Scientist: The target is a Cro/CI family transcriptional regulator from Pseudomonas: MEIKLHDYVAKHGQAKAADLLGVTPPSLHMALASGRDIRVVTRRGCVSAYEIRPFPSPAAKKRWEGRP

The starting nanobody, numbered sequentially along its chain, is: QVQLQESGGGLVQAGGSLRLSCAASGHTSSIFIIGWFRQAPGKEREFVGAINWRRGITSYADSVKDRFTISRDNAKNTVYLEMNNLKPEDTAVYYCAAVLERDFYDSFGNLRYYWGQGTQVTVSS

Modelled complex:
């Protein structure tokens, strides 16, 4: 089961989500404010998260396309 | 190097409103996120809310959600914390802190904060 970090936090509440993810509340909120695409995966009581990053990176893609 | 200075604290009656300012100076182009924290006497420093410097994305602690609003004026390099419907439990020293894009974590993997000096908010019953 995979959902966006924002949805995971809405489901569990801030304190529980931070605890389950093994991060501090400030770290959770910095991640929520960062604009990063973070997904939470739950499997048989294990919780992990990963960030989806575009490929090529936005900076590399911009140079590749020749746009300002 | 980034410096932060809070202002706008004071004494306010319960139910009242107050706006805090966090003025940034120095190398402000490196700022990624500005956060607000508070510390009541005898308690640990508590996260209040944060704003993405460039994108304006916000995140708030549940205890202040719907009562506090963070905004920014990048022309003035200033972030605001608007506090409404204040309660005695909101009494604290309020700090702003910056997280920088290239200096996000310290060597131990903890978030690296650049702190202001704090401003006192006192809410009378």
């Amino acid at each position: 089961m995979e959902i966006k970090l924002h949805d995971y936090v809405a489901k569990h509440g801030q304190a529980k989500a931070a605890d389950l993810l093994g991060v501090t509340p400030p770290s959770l909120h910095m991640a929520l404010a960062s604009g990063r695409d973070i997904r939470v995966v739950t499997r048989r009581g294990c919780v992990s998260a990963y960030e989806i990053r575009p490929f090529p990176s936005p900076a590399a893609k911009k140079r590749w396309e020749g746009r300002p | 190097q980034v410096q932060l200075q809070e202002s706008g604290g004071g004494l306010v009656q319960a139910g009242g409103s107050l706006r805090l300012s966090c003025a940034a100076s120095g190398h402000t182009s490196s700022i990624f996120i500005i956060g607000w924290f508070r510390q009541a006497p005898g308690k640990e420093r508590e996260f209040v809310g944060a704003i993405n410097w460039r994108r304006g994305i916000t995140s708030y602690a549940d205890s202040v959600k719907d009562r506090f609003t963070i905004s920014r004026d990048n022309a003035k390099n200033t972030v605001y914390l608007e506090m409404n419907n204040l309660k005695p439990e909101d009494t604290a020293v309020y700090y702003c802190a910056a997280v920088l894009e290239r200096d996000f974590y310290d060597s131990f993997g903890n978030l690296r904060y650049y702190w202001g000096q704090g401003t006192q908010v006192t809410v009378s019953s």

Colleague: Every structure and binding outcome here is computed, not measured.

Scientist: The binder's L111, in CDR3, rests against the target's S27 and M30. What happens to predicted affinity with L111→F?

Colleague: Predicted affinity falls sharply, and no reliable binding pose emerges. A rigid ring may fit less easily than leucine here. The starting design remains the reference, the best so far.

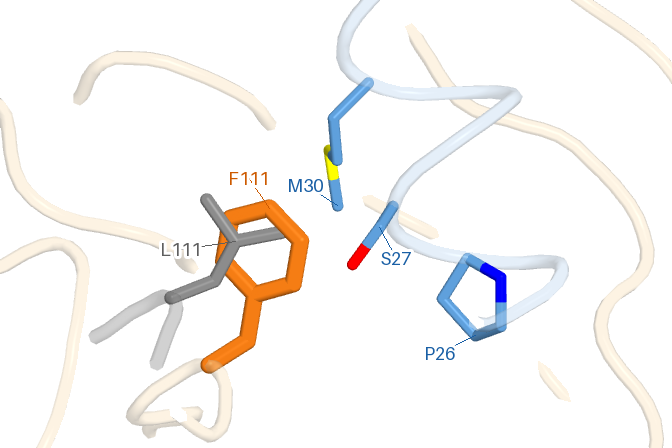
L111→F is shown near target P26, S27 and M30, with the old side chain gray, the new one orange and target residues blue. In every panel, a dashed line is a polar contact in that particular model; the discussion ignores those that don't recur across predictions.

Scientist: Y105, also in CDR3, has no lasting contact with the target. Verdict on Y105→Q?

Colleague: Beneficial, by prediction, so this mutant becomes the reference. Q105 only grazes target R36, but binder F104 now lies against target M30 and S34, and binder F108 against target V23. The gain may come from the loop settling differently.

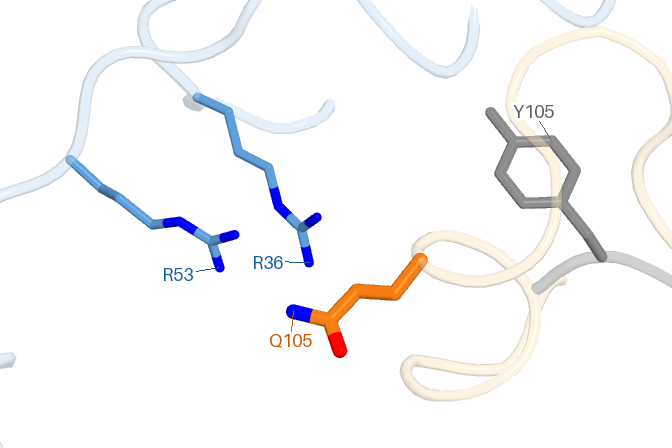
Y105→Q is shown near target R36 and R53, with the old binder overlaid on the new pose.

Scientist: T28 in CDR1 makes no regular contact. Would T28→I be expected to raise or lower binding?

Colleague: Neither, most likely. Isoleucine doesn't engage the target either, so its hydrophobic surface presumably goes unused. T28 stays.

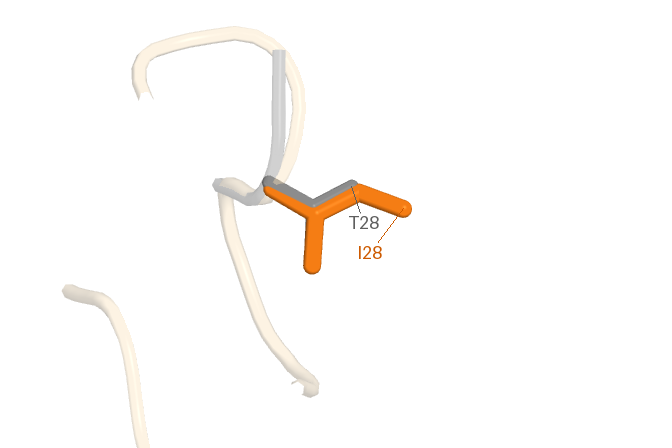
T28→I is shown with no target residue close enough to draw.

Scientist: E101 in CDR3 also lacks a stable contact. How does E101→F affect complex formation?

Colleague: It is predicted to be about unaffected. The ring finds no consistent partner, and the lost charge seems to matter little. The reference keeps E101.

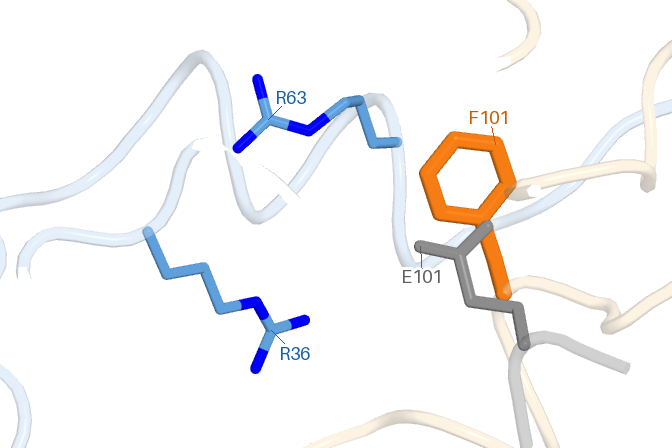
E101→F is shown near target R36 and R63.

Scientist: I33 in CDR1 sits against target M30 and A33. What does I33→S do to computed affinity?

Colleague: Modelled affinity drops steeply, with no dependable pose. Small, polar serine probably can't replace isoleucine's cover over those nonpolar side chains. I33 stays.

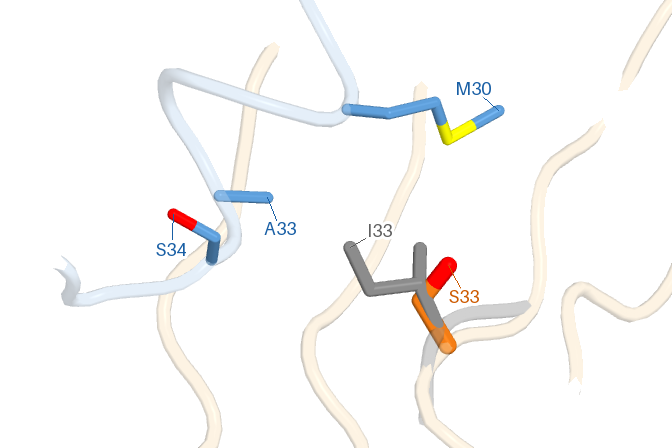
I33→S is shown near target M30, A33 and S34, with the mutant overlaid on the earlier pose.

Scientist: I57 in CDR2 leans on target A33. Your verdict on I57→V?

Colleague: Strongly detrimental in the prediction, so it is dropped. Valine still touches A33, and the contacts don't explain so large a loss. Being a carbon smaller, it may fit less snugly.

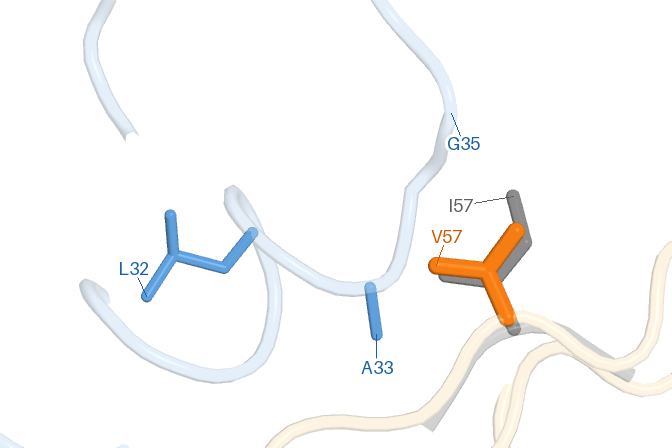
I57→V is shown near target L32, A33 and G35.

Scientist: A50 in CDR2 touches target M30. Is A50→G predicted to raise or lower binding?

Colleague: It is predicted to lower it greatly, and no convincing pose is found. Glycine removes the methyl group that meets M30 and may also loosen the strand. We keep A50.

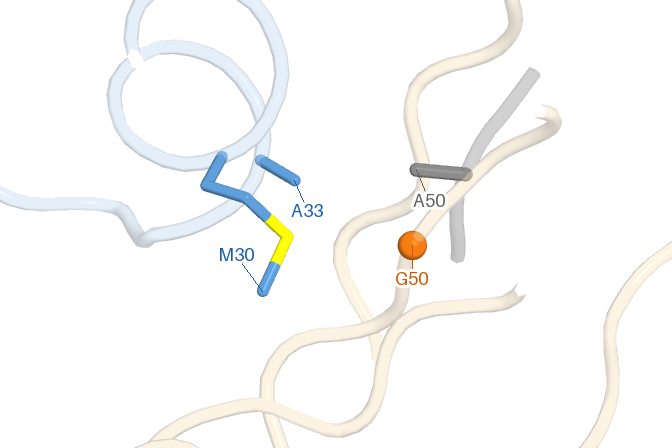
A50→G is shown near target M30 and A33.

Scientist: F32 in CDR1 lies against target S34. What is the outlook for the complex with F32→Y?

Colleague: Its formation is predicted to be heavily disfavoured, and the pose becomes uncertain. The added hydroxyl may lack room or a hydrogen-bonding partner. F32 stays.

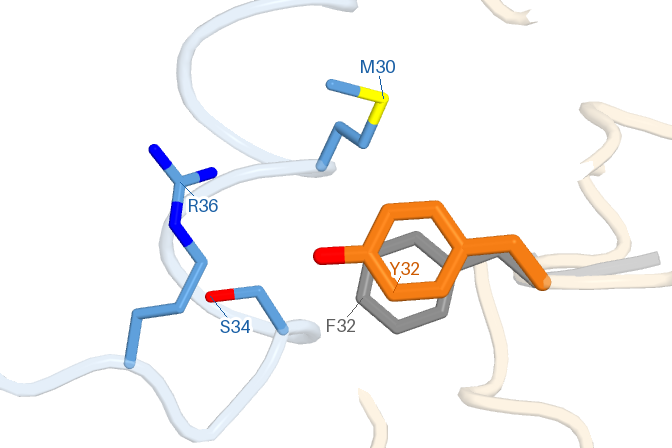
F32→Y is shown near target M30, S34 and R36.

Scientist: Take F32, on target S34, together with L111, on target S27 and M30. What happens to modelled affinity with F32→H + L111→Y?

Colleague: Predicted affinity falls, and the reference stands. Both new residues keep the old contacts, which leaves the loss unexplained, and neither can be singled out. Evidently a ring at 111 can be accommodated in the model, so the trouble with phenylalanine is probably more than size.

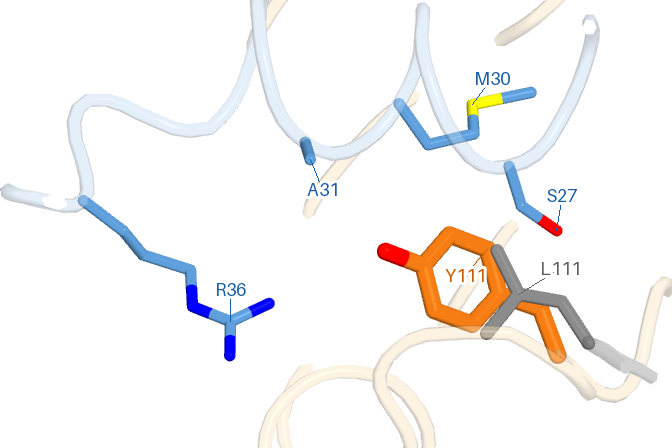
L111→Y is shown near target S27, M30, A31 and R36.

Scientist: D106 in CDR3 has no persistent contact. Verdict on D106→Y?

Colleague: Predicted to be beneficial, making this the new reference. Y106 just brushes target R36. Aromatic rings can pair well with arginine, but so light a touch is only a tentative explanation.

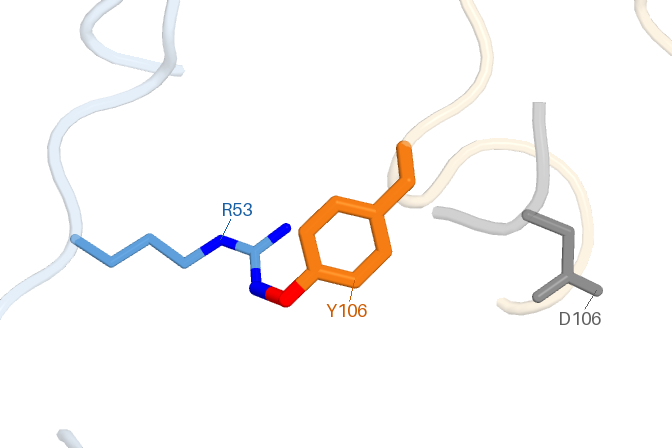
D106→Y is shown near target R53, with the old binder overlaid on the new pose.

Scientist: With A50 against target M30 and Y106 grazing target R36, would A50→W + Y106→E be expected to raise or lower binding?

Colleague: The pair is predicted to lower it a great deal, with no trustworthy pose, so neither mutation is kept. Tryptophan could crowd M30 where alanine fits, but losing the tyrosine may contribute too.

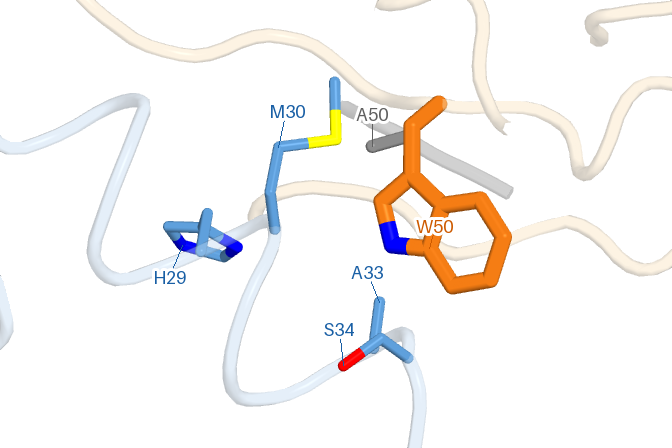
A50→W is shown near target H29, M30, A33 and S34.

Scientist: S59 in CDR2 touches and hydrogen-bonds to target H29, while Y106 still skims target R36. How does the complex fare with S59→E + Y106→R?

Colleague: Formation is predicted to be strongly disfavoured, and the reference is unchanged. E59 keeps its hold on H29 and also reaches target L32 and A33, but R106 has no stable contact. In the binder's framework, F47 stops packing against target P26, and D62 against target Q14. The longer glutamate may shift the binder, or the arginine may repel R36; this mutant can't separate them.

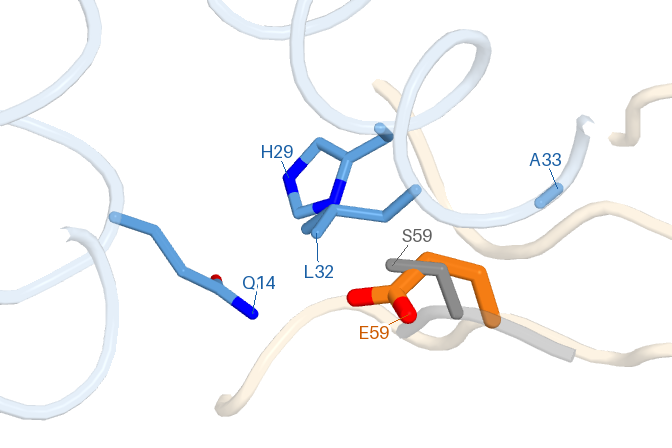
S59→E is shown near target Q14, H29, L32 and A33.

Scientist: R54 in CDR2 has no lasting contact, and G109 in CDR3 makes a backbone hydrogen bond with target S27. What does R54→K + G109→P do to computed affinity?

Colleague: Predicted affinity rises, and both mutations enter the reference. K54 stays unengaged, while P109 keeps the backbone bond and nestles against target V23. Binder Q105 now hydrogen-bonds to target R36, and binder F108 meets target S27. Proline may steady the loop in a useful shape, though its effect isn't isolated from the lysine's.

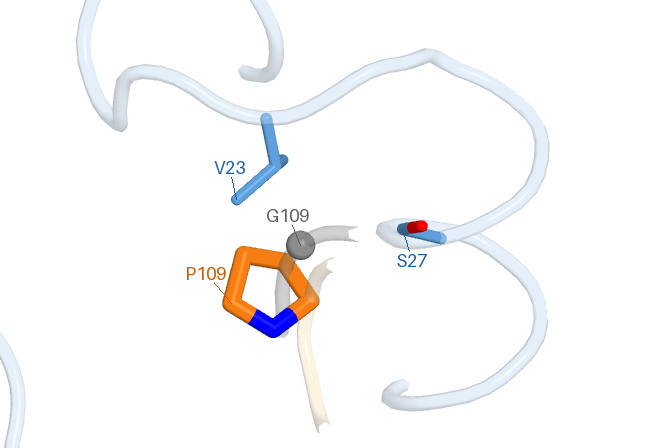
G109→P is shown near target V23 and S27.

Scientist: F104 in CDR3 spans target M30, A31, S34 and R36. Verdict on F104→A?

Colleague: Detrimental, as modelled, so F104 stays. Alanine makes only a backbone hydrogen bond with R36, and binder Q105 loses its own bond to that arginine. Binder F32 now touches R36, but that apparently can't replace the ring's broad packing.

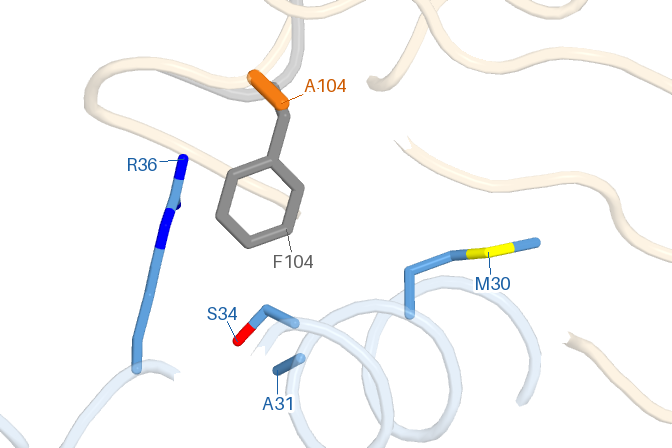
F104→A is shown near target M30, A31, S34 and R36.

Scientist: Y113 in CDR3 rests on target M30. Is Y113→F expected to raise or lower binding?

Colleague: It is predicted to lower it markedly, so Y113 is retained. Phenylalanine still contacts M30, leaving no obvious cause. The hydroxyl might help position the ring or support the loop.

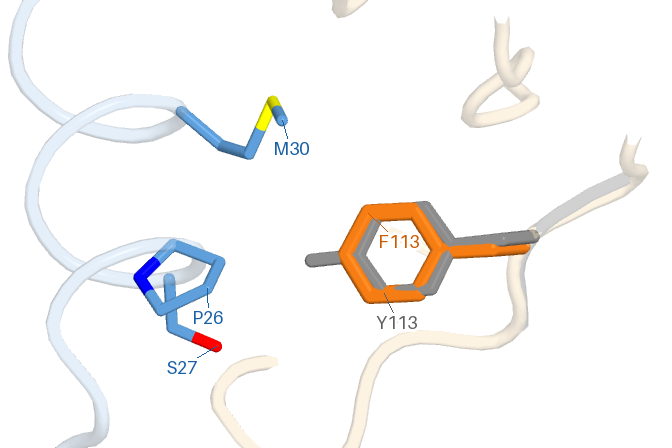
Y113→F is shown near target P26, S27 and M30.

Scientist: P109 touches target V23 and bonds through its backbone to target S27, while Y113 meets target M30. What does P109→Y + Y113→M mean for the complex?

Colleague: Its formation is predicted to be severely disfavoured, with no credible pose, and the reference holds. The pair removes both proline's constraint and the tyrosine at 113, and either could be responsible.

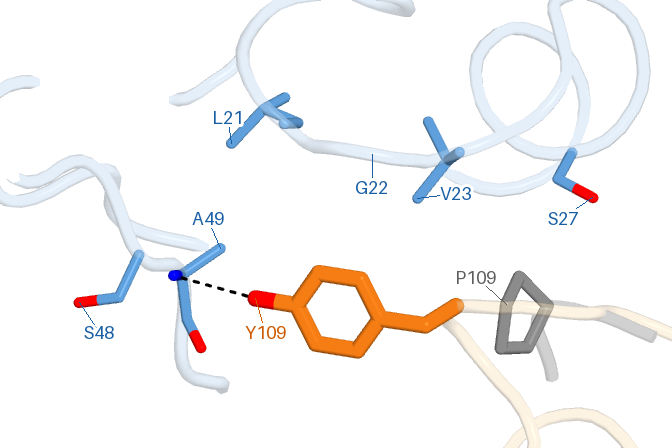
P109→Y is shown near target G22, V23 and S27.

Scientist: Which design comes out best overall?

Colleague: The one carrying R54→K + Y105→Q + D106→Y + G109→P, predicted to bind far better than the start, with a confidently modelled interface: QVQLQESGGGLVQAGGSLRLSCAASGHTSSIFIIGWFRQAPGKEREFVGAINWKRGITSYADSVKDRFTISRDNAKNTVYLEMNNLKPEDTAVYYCAAVLERDFQYSFPNLRYYWGQGTQVTVSS

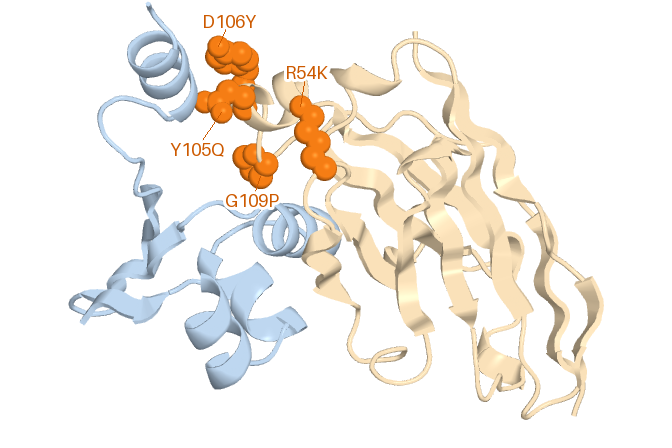
The whole final complex is shown with the target pale blue, the binder pale orange and side chains that differ from the start as orange spheres.

Scientist: So what does this target want from a binder?

Colleague: The predictions favor a close, largely hydrophobic fit around the target's helical M30, supplied by binder I33, F37, F47, A50, V99, F104, L111 and Y113. Beside it, they favor isoleucine at 57 against target A33 and phenylalanine at 32 against target S34.

Polar contacts border that core. Binder S59 bonds to target H29, binder N52 to the backbone of target A33 and S34, and binder R55 to that of target G35. The binder's Y60 backbone and D62 hold target Q14, though of these binder positions only 59 is varied.

The predicted gains all involve CDR3, where the favored arrangement has a broad ring at 104, glutamine at 105 bonding to target R36, tyrosine rather than a charged residue at 106, and F108 and P109 against target V23. The predictions argue against shrinking binder residues 33, 50, 57 or 104, putting a ring at 111, or swapping phenylalanine and tyrosine at 32 or 113. Hydrophobic residues at 28 or 101, without steady target contact, bring no predicted gain.